# Fitting an antibody to the helices and loops of a RidA family protein

How does an antibody hold a surface that is part helix and part exposed loop? On this target, a RidA family protein, the helical part of the site mixed charged side chains with hydrophobic ones, while the neighboring loops offered small residues and bare backbone. A binder had to cover the greasy patches and compensate any polar group that it took out of water.

The target sequence: MRRLIGSGAPWEAQVGYSRAVRVGNVVQVAGTTATVNGAVVGVNDAYEQTRVALEIIRAALEDAGARLEDVVRTRMFVTDIARWEEVGRAHGEVFGDIRPAATMVQVAGLIDPAHLVEIEAEAIVS

The starting antibody Fv: VH: EVQLVQSGAEVKKPGASVKVSCKASGYSFRVLFMHWVRQAPGQGLEWIGYILPSLGYTTYRRKFQGRVTMTADTSTSTVYMELSSLRSEDTAVYYCARSEDGDPFGKFAYWGQGTLVTVSS VL: DVQVTQSPSSLSASVGDRVTITCRSSQSLLNPYGINMLSWYLHKPGKAPQLLIYEASKRASGVPDRFSGSGSGTDFTLTISSLQPEDFATYYCQQLYISIFTFGQGTKVEIK

Folding the sequences together gives this model.
């Protein structure tokens, strides 16, 4: 059974994407930035942006009937790889005991110039 | 439907502190701001700041920096705003406000009923 | 800080009149997604503010058709096409784009 988890954002329907998608016991969480109510939280602060993005991901997982403990994969897209320790610290505070397979790579840009990191996640519910 | 219920009116002396609560009924745990706004007698609406309750992240208007502290207790779906070093000009009705769940841009759709704080000698 | 300034500060009008209130921002309120981050509120003494218009031109749920918003960037207008007795109140614009979410000083609409 395929479930679409939405955030209510109008352009999810317009662009054709979901906050998360669950198929059976697998949950895919869309790329997530530190954007709350249209505002970037943690401007110029890669640690804080990672922390906020992961909290949004946690909420999306819960809406899909999963938990952070079910996460097996994270991918982190950053605008400045030299700041990897800030991003890694926030990731480690959340996933230190869960230890998903993780990727961090630098990209040329994210949709808002103030975005320093975007994170996607995959969970498998046992 | 979200309802925001605030604590009752307070009377304080100059130099004291006040702590106003705002409880969301029908818990709607999303990563969303809770805002505080006030209106002094004869004045317009004045935004004080916001809290991101799940993380405790706050942003305050510069005028209130150092005097305001916002906190949250997610287990009771309650946020608090504490204003210290009260002066007579802090006499106002204080409101909490937030968006609907799933609102990407955070319009202030829900408001608490307001809490009158009176600062007098 | 982004400043938003309303005009006029007050006005007197009769039931059935068309009322226009303007809001000017010191900076553009158009966000990277192409949305004007401006809201309008109605406020009566003893009641919480009521959202009327969001994203400059979208009517909030339950708000009558006589209320409309227009404008973009730095200049915005709230229009009440035919004023009703319940519309005598103070109206506020608010910017929601920049991290401090400031209100205009308000426009009081009084019965003539």
């Amino acid at each position: 059974m395929r479930r679409l988890i939405g955030s209510g954002a109008p352009w999810e329907a317009q662009v054709g994407y979901s906050r998360a998608v669950r198929v059976g016991n697998v949950v895919q969480v869309a790329g997530t930035t530190a954007t709350v109510n249209g505002a970037v939280v943690g401007v110029n602060d890669a640690y804080e942006q990672t922390r906020v993005a992961l909290e949004i991901i946690r909420a999306a997982l819960e809406d899909a009937g999963a938990r952070l403990e079910d996460v097996v994969r994270t991918r982190m897209f950053v605008t400045d790889i030299a700041r990897w320790e800030e991003v890694g610290r926030a990731h480690g505070e959340v996933f230190g005991d869960i230890r998903p397979a993780a990727t961090m790579v630098q990209v040329a840009g994210l949709i808002d110039p103030a975005h320093l990191v975007e994170i996607e996640a995959e969970a498998i519910v046992s | 439907e979200v309802q925001l219920v605030q604590s009752g009116a307070e009377v304080k002396k100059p130099g004291a502190s006040v702590k106003v609560s705002c409880k969301a009924s029908g818990y709607s745990f999303r990563v969303l701001f809770m805002h505080w706004v006030r209106q002094a007698p004869g004045q317009g609406l004045e935004w004080i700041g916001y809290i991101l309750p799940s993380l405790g992240y706050t942003t305050y208007r510069r005028k209130f920096q150092g005097r305001v502290t916002m906190t949250a207790d997610t287990s009771t779906s309650t946020v608090y705003m504490e204003l210290s070093s009260l002066r007579s000009e802090d006499t106002a009705v204080y409101y909490c406000a937030r968006s609907e769940d799933g609102d990407p841009f955070g319009k202030f759709a829900y408001w608490g009923q307001g809490t009158l704080v009176t600062v007098s000698s | 800080d982004v400043q938003v300034t309303q005009s006029p500060s007050s006005l007197s009008a009769s039931v059935g009149d068309r009322v226009t209130i303007t809001c000017r921002s010191s900076q553009s309120l158009l966000n990277p997604y192409g949305i004007n981050m401006l809201s309008w509120y109605l406020h009566k003494p003893g009641k919480a503010p009521q959202l009327l218009i969001y994203e400059a031109s979208k009517r909030a749920s339950g708000v009558p058709d006589r209320f409309s918003g227009s404008g973009s960037g730095t200049d915005f207008t709230l229009t009440i096409s035919s004023l009703q007795p319940e519309d005598f109140a103070t109206y506020y614009c608010q910017q929601l784009y920049i991290s401090i979410f400031t209100f205009g000083q308000g426009t009081k609409v009084e019965i003539k």

All structures here were modeled, and every verdict on binding was a prediction drawn from those models, with nothing measured. Numbering runs sequentially along each chain; antibody residues are marked heavy or light, and the rest belong to the target. Each variant was made from, and compared with, the best design so far, which we will call the template.

## Heavy L55T + light I35N

We begin at the target helix, where heavy L55 lay against R51, V52 and E55 and made a backbone hydrogen bond to R51. It became threonine, while light I35, which had no consistent partner, became asparagine.

The pair was predicted to be strongly deleterious, and no reliable complex could be modeled. Losing leucine's hydrophobic reach was a plausible cause, although the light mutation may have contributed.

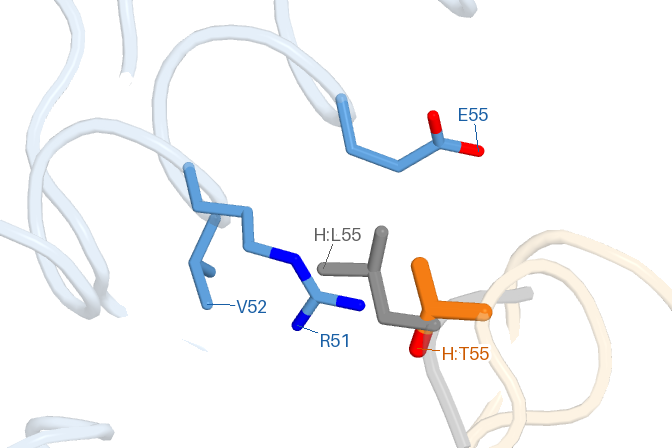
Heavy L55T, overlaid on the template's pose, is shown beside target R51, V52 and E55, with the old side chain gray, the new one orange and target residues blue. These views use one predicted model apiece and draw its polar contacts as dashes; some don't hold up in repeat predictions, and the text doesn't count them.

## Heavy R30N

Heavy R30 formed a salt bridge with target D63. Exchanging it for asparagine was computed to be highly unfavorable. The antibody's placement became uncertain, probably because a short, neutral amide could supply neither the reach nor the charge of arginine.

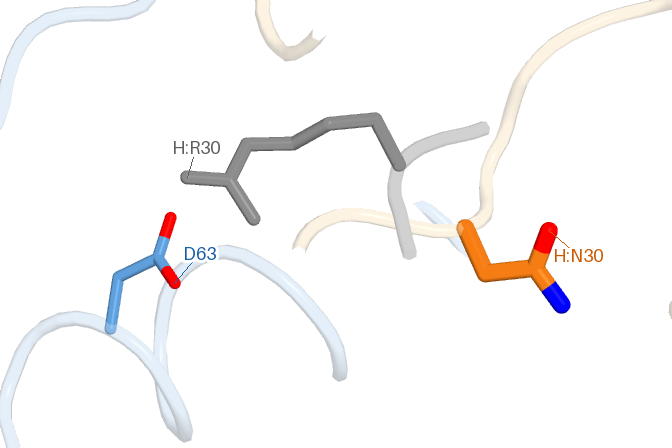
Heavy R30N is shown with target D63.

## Heavy V31Y + heavy P104N

Tyrosine replaced heavy V31, which sat against E55 and I56. Asparagine replaced heavy P104, which touched A9 and P10 and shared a backbone hydrogen bond with G38.

Together they were predicted to be very harmful, leaving no trustworthy arrangement to inspect. The ring may have crowded the helix, or the loop may have loosened without proline; this variant could not separate the two.

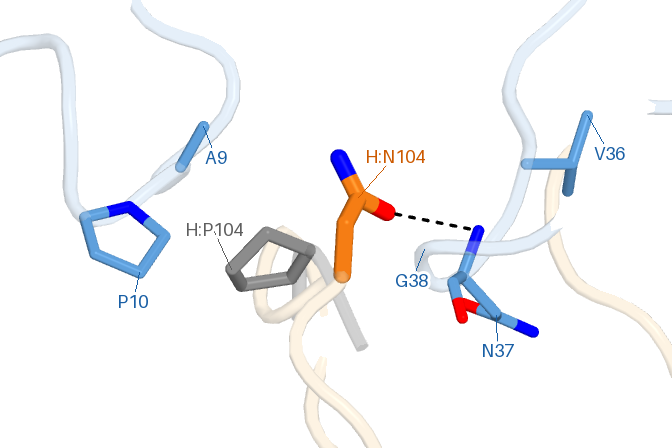
Heavy P104N appears among target A9, P10, V36, N37 and G38.

## Heavy P104L + light F101Y

Here the same proline, next to A9, P10 and G38, became leucine, and light F101, which grazed A39, became tyrosine. This combination was computed to be unfavorable.

The leucine kept the backbone bond to G38 but leaned on W11 in place of A9 and P10, while the tyrosine only brushed N37 and A39. Either the shifted packing or the added hydroxyl could have carried the cost.

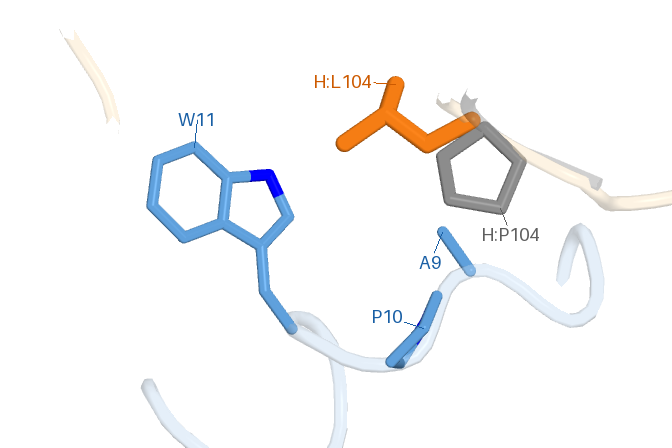
Heavy P104L is drawn with target A9, P10 and W11.

## Light P32L + light Y33P

Now consider light CDR1, where light P32 skimmed D112 and light Y33 rested on W11. Changing them to leucine and proline was predicted to be severely deleterious.

No dependable binding geometry emerged. Moving a proline along by one position may have reshaped the loop, in addition to removing an aromatic contact. The starting design remained the template.

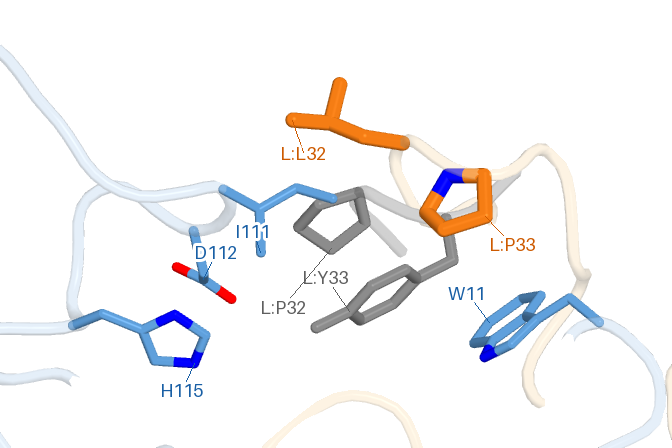
Light P32L + light Y33P is overlaid on the template's pose near target W11, I111, D112 and H115.

## Heavy F33V + heavy G102H

Heavy F33 spread across the target loop at V36, N37, A39 and V41, with a backbone hydrogen bond to N37. Heavy G102 scarcely reached S7 and G8. Making them valine and histidine was predicted to be beneficial, and this variant became the template.

Valine retained V36, N37 and the hydrogen bond, and histidine settled against S7. Target V36 also exchanged heavy L52 for heavy V31 as a neighbor. Removing the bulky ring may have let the loop seat better, or histidine may have added useful surface.

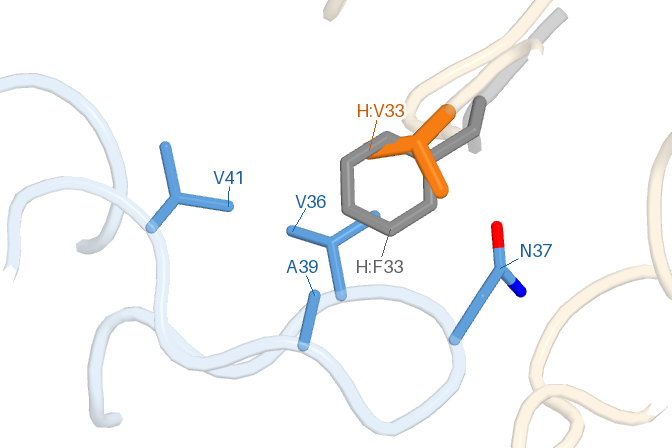
Heavy F33V is shown against target V36, N37, A39 and V41.

## Heavy V33L + heavy P104E

The new heavy V33, on V36 and N37, was lengthened to leucine. Heavy P104, now touching P10 and still bonded to G38, became glutamate. The result was computed to be favorable, and both mutations were carried forward.

Leucine kept valine's contacts, whereas glutamate traded proline's for a backbone hydrogen bond to N37. Heavy D101 also gained a backbone bond to N37, heavy L52 reached V41, and heavy H102 moved from S7 to V36, while heavy L55 lost its bond to R51. Closer engagement of N37 by heavy CDR3 may have helped, but neither mutation could claim the credit alone.

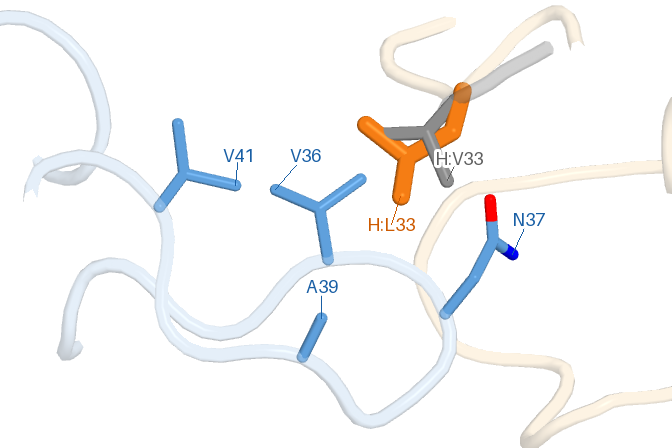
Heavy V33L is shown against target V36, N37, A39 and V41.

## Heavy F105S

Heavy F105 covered T35, N37 and G38. Cutting it back to serine was predicted to be helpful, and the mutation joined the template.

Serine itself made only glancing contact with N37, so look at its neighbors. Heavy H102 returned to S7, heavy D103 made a backbone hydrogen bond to N37, and heavy E104 bonded to the backbone of G38. In exchange, heavy S99 and heavy D101 lost their bonds to N37, and heavy L52 left V41. The ring had perhaps obstructed a better polar fit: a side chain can touch the target without helping.

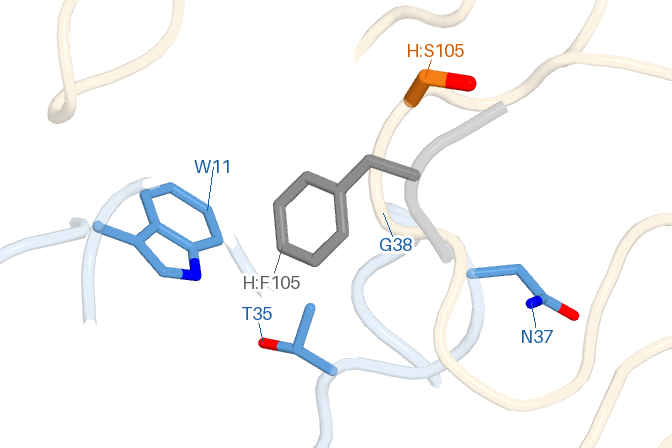
Heavy F105S appears with target W11, T35, N37 and G38.

## Heavy E100D + heavy E104L

Heavy E100, with a backbone hydrogen bond to N37, was shortened to aspartate. Heavy E104, which lay on W11 and bonded to G38, became leucine. The pair was predicted to be neutral, so the template stood.

Aspartate kept just a faint contact with N37, leucine met A9 and G38, and light Y33 gained a backbone hydrogen bond to W11. The gains apparently offset the losses.

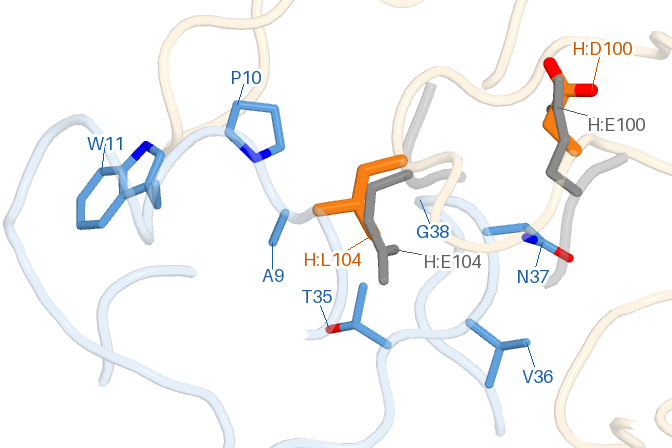
Heavy E100D + heavy E104L is drawn with target A9 to W11 and T35 to G38.

## Heavy D103S

Heavy D103 also held N37 by a backbone hydrogen bond. Serine in its place was computed to be unfavorable.

That bond survived, and heavy E104 even reached A9, but heavy L33 lost its packing against N37 and light L96 came away from G38 and A39. Aspartate may therefore have helped organize the loop, although its direct contact did not explain the result.

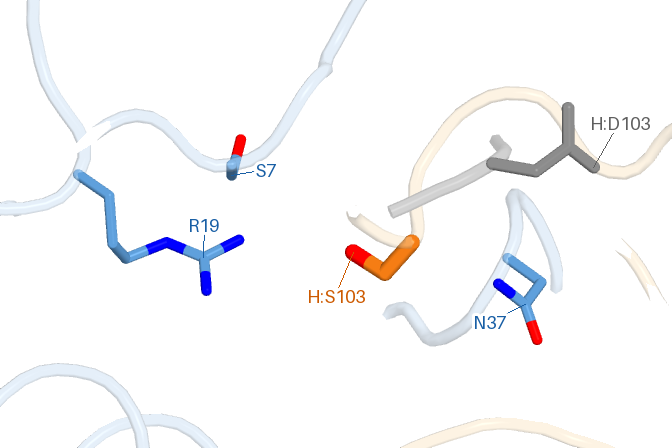
Heavy D103S is shown near target S7, R19 and N37.

## Heavy L52N

Back at the helix, heavy L52 made a hydrophobic contact with target V52. Asparagine, similar in size but polar, was predicted to be very harmful.

It found no stable partner. Heavy L33 let go of N37 and heavy S54 of E55, despite new contacts from heavy L55, heavy Y57 and heavy S99. The leucine probably served as a nonpolar support that kept its neighbors seated on both helix and loop.

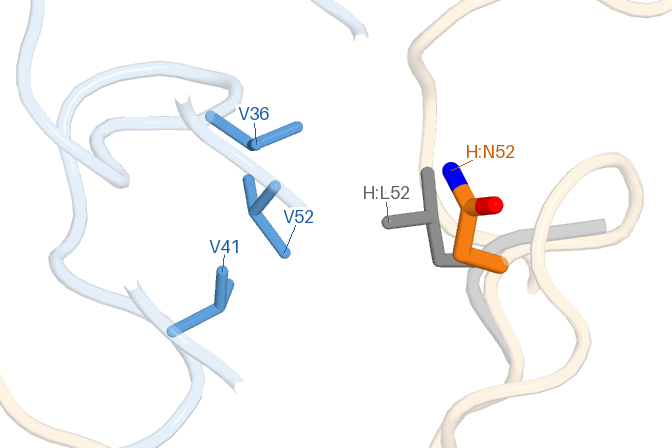
Heavy L52N appears with target V36, V41 and V52.

## Heavy V31W + light L96Q

Heavy V31, nestled among V36, E55 and I56, became tryptophan, and light L96, lying over G38 and A39, became glutamine. This variant was computed to be strongly unfavorable.

Tryptophan kept E55 and I56 and reached A59 but lost V36; glutamine merely skimmed N37 and G38. Light M37 left G38, and light I98 lost both packing and backbone pairing with V40. A new salt bridge from heavy R30 to E62 and a contact from heavy L52 to V36 did not compensate. Either mutation might have pried the light chain from the target loop.

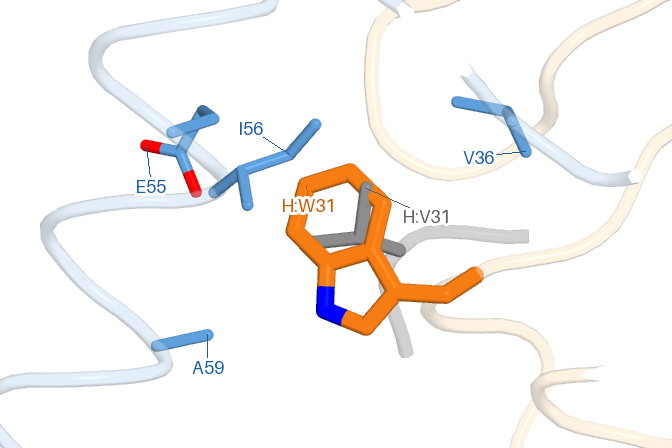
Heavy V31W is drawn with target V36, E55, I56 and A59.

## Heavy L55N

Heavy L55 still lay across R51, V52 and E55. Its replacement by asparagine was predicted to be deleterious.

The amide hydrogen-bonded to E48 and E55 and stayed against R51 and E55, but abandoned V52. Heavy L33, heavy S54 and light M37 also lost packing. Polar groups must shed water to pair up, so the new bonds were likely worth less than the hydrophobic contact they replaced.

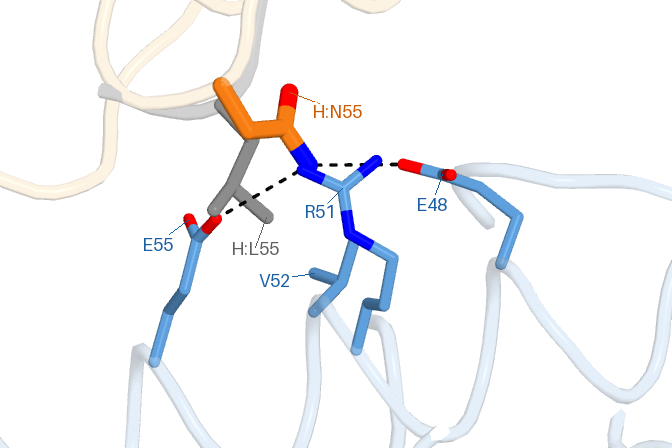
Heavy L55N is shown beside target E48, R51, V52 and E55.

## Heavy E104Q + light Y33G

Glutamine replaced heavy E104, the partner of W11 and G38, and glycine replaced light Y33, which touched W11 and I111. The combination was predicted to be harmless but offered no gain, and the template was kept.

Glutamine contacted N37 and bonded to the backbone of N37 and G38. Glycine hardly reached W11, and heavy S54 slipped off E55. Neither the charge nor the ring seemed essential, though opposing effects could have canceled.

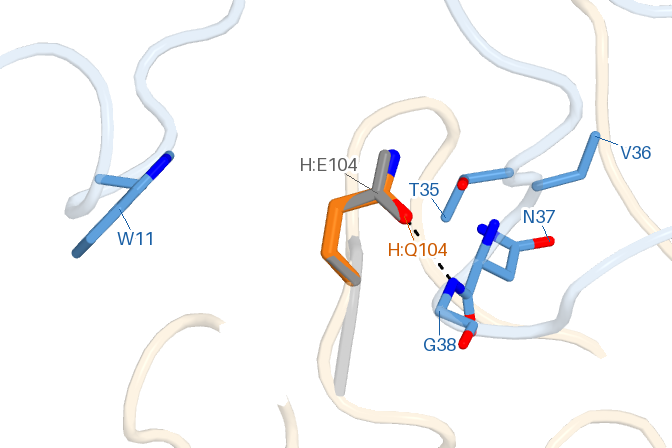
Heavy E104Q appears with target W11 and T35 to G38.

## Heavy F33L + heavy G102H + heavy P104E + heavy F105S

The best design overall carried these mutations and was predicted to bind far better than the start, with a confidently modeled interface.

Its sequence: VH: EVQLVQSGAEVKKPGASVKVSCKASGYSFRVLLMHWVRQAPGQGLEWIGYILPSLGYTTYRRKFQGRVTMTADTSTSTVYMELSSLRSEDTAVYYCARSEDHDESGKFAYWGQGTLVTVSS VL: DVQVTQSPSSLSASVGDRVTITCRSSQSLLNPYGINMLSWYLHKPGKAPQLLIYEASKRASGVPDRFSGSGSGTDFTLTISSLQPEDFATYYCQQLYISIFTFGQGTKVEIK

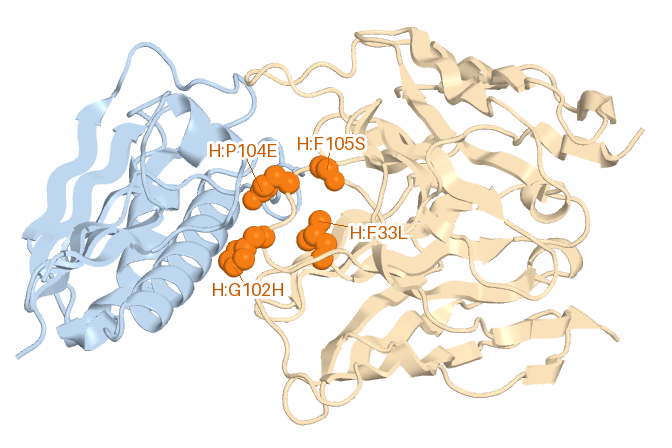
The whole final complex is shown with the target pale blue, the antibody pale orange and side chains that differ from the start as orange spheres.

So what did this target want? Along the helix, the predictions favored leucine at heavy 52 and heavy 55, covering target V52. They preferred arginine to asparagine at heavy 30, although its salt bridge was not among the final contacts. A compact valine looked safest at heavy 31, where aromatics fared badly, albeit only in paired mutations.

Around N37 and G38, the predictions favored hydrogen bonds involving backbone, with aspartate at heavy 103 and a small serine at heavy 105. An aliphatic residue at heavy 33 and histidine at heavy 102 belonged to favorable pairs, while light L96 and light I98 held the same target loop from G38 to V40. Heavy 104 and light 33 appeared more tolerant, depending on their company.

The models argued against polar replacements for the leucines on the helix, a bulky ring at heavy 105, and shifting the proline in light CDR1. Above all, they favored hydrophobic cover on the helix and room for close polar pairing with the loop.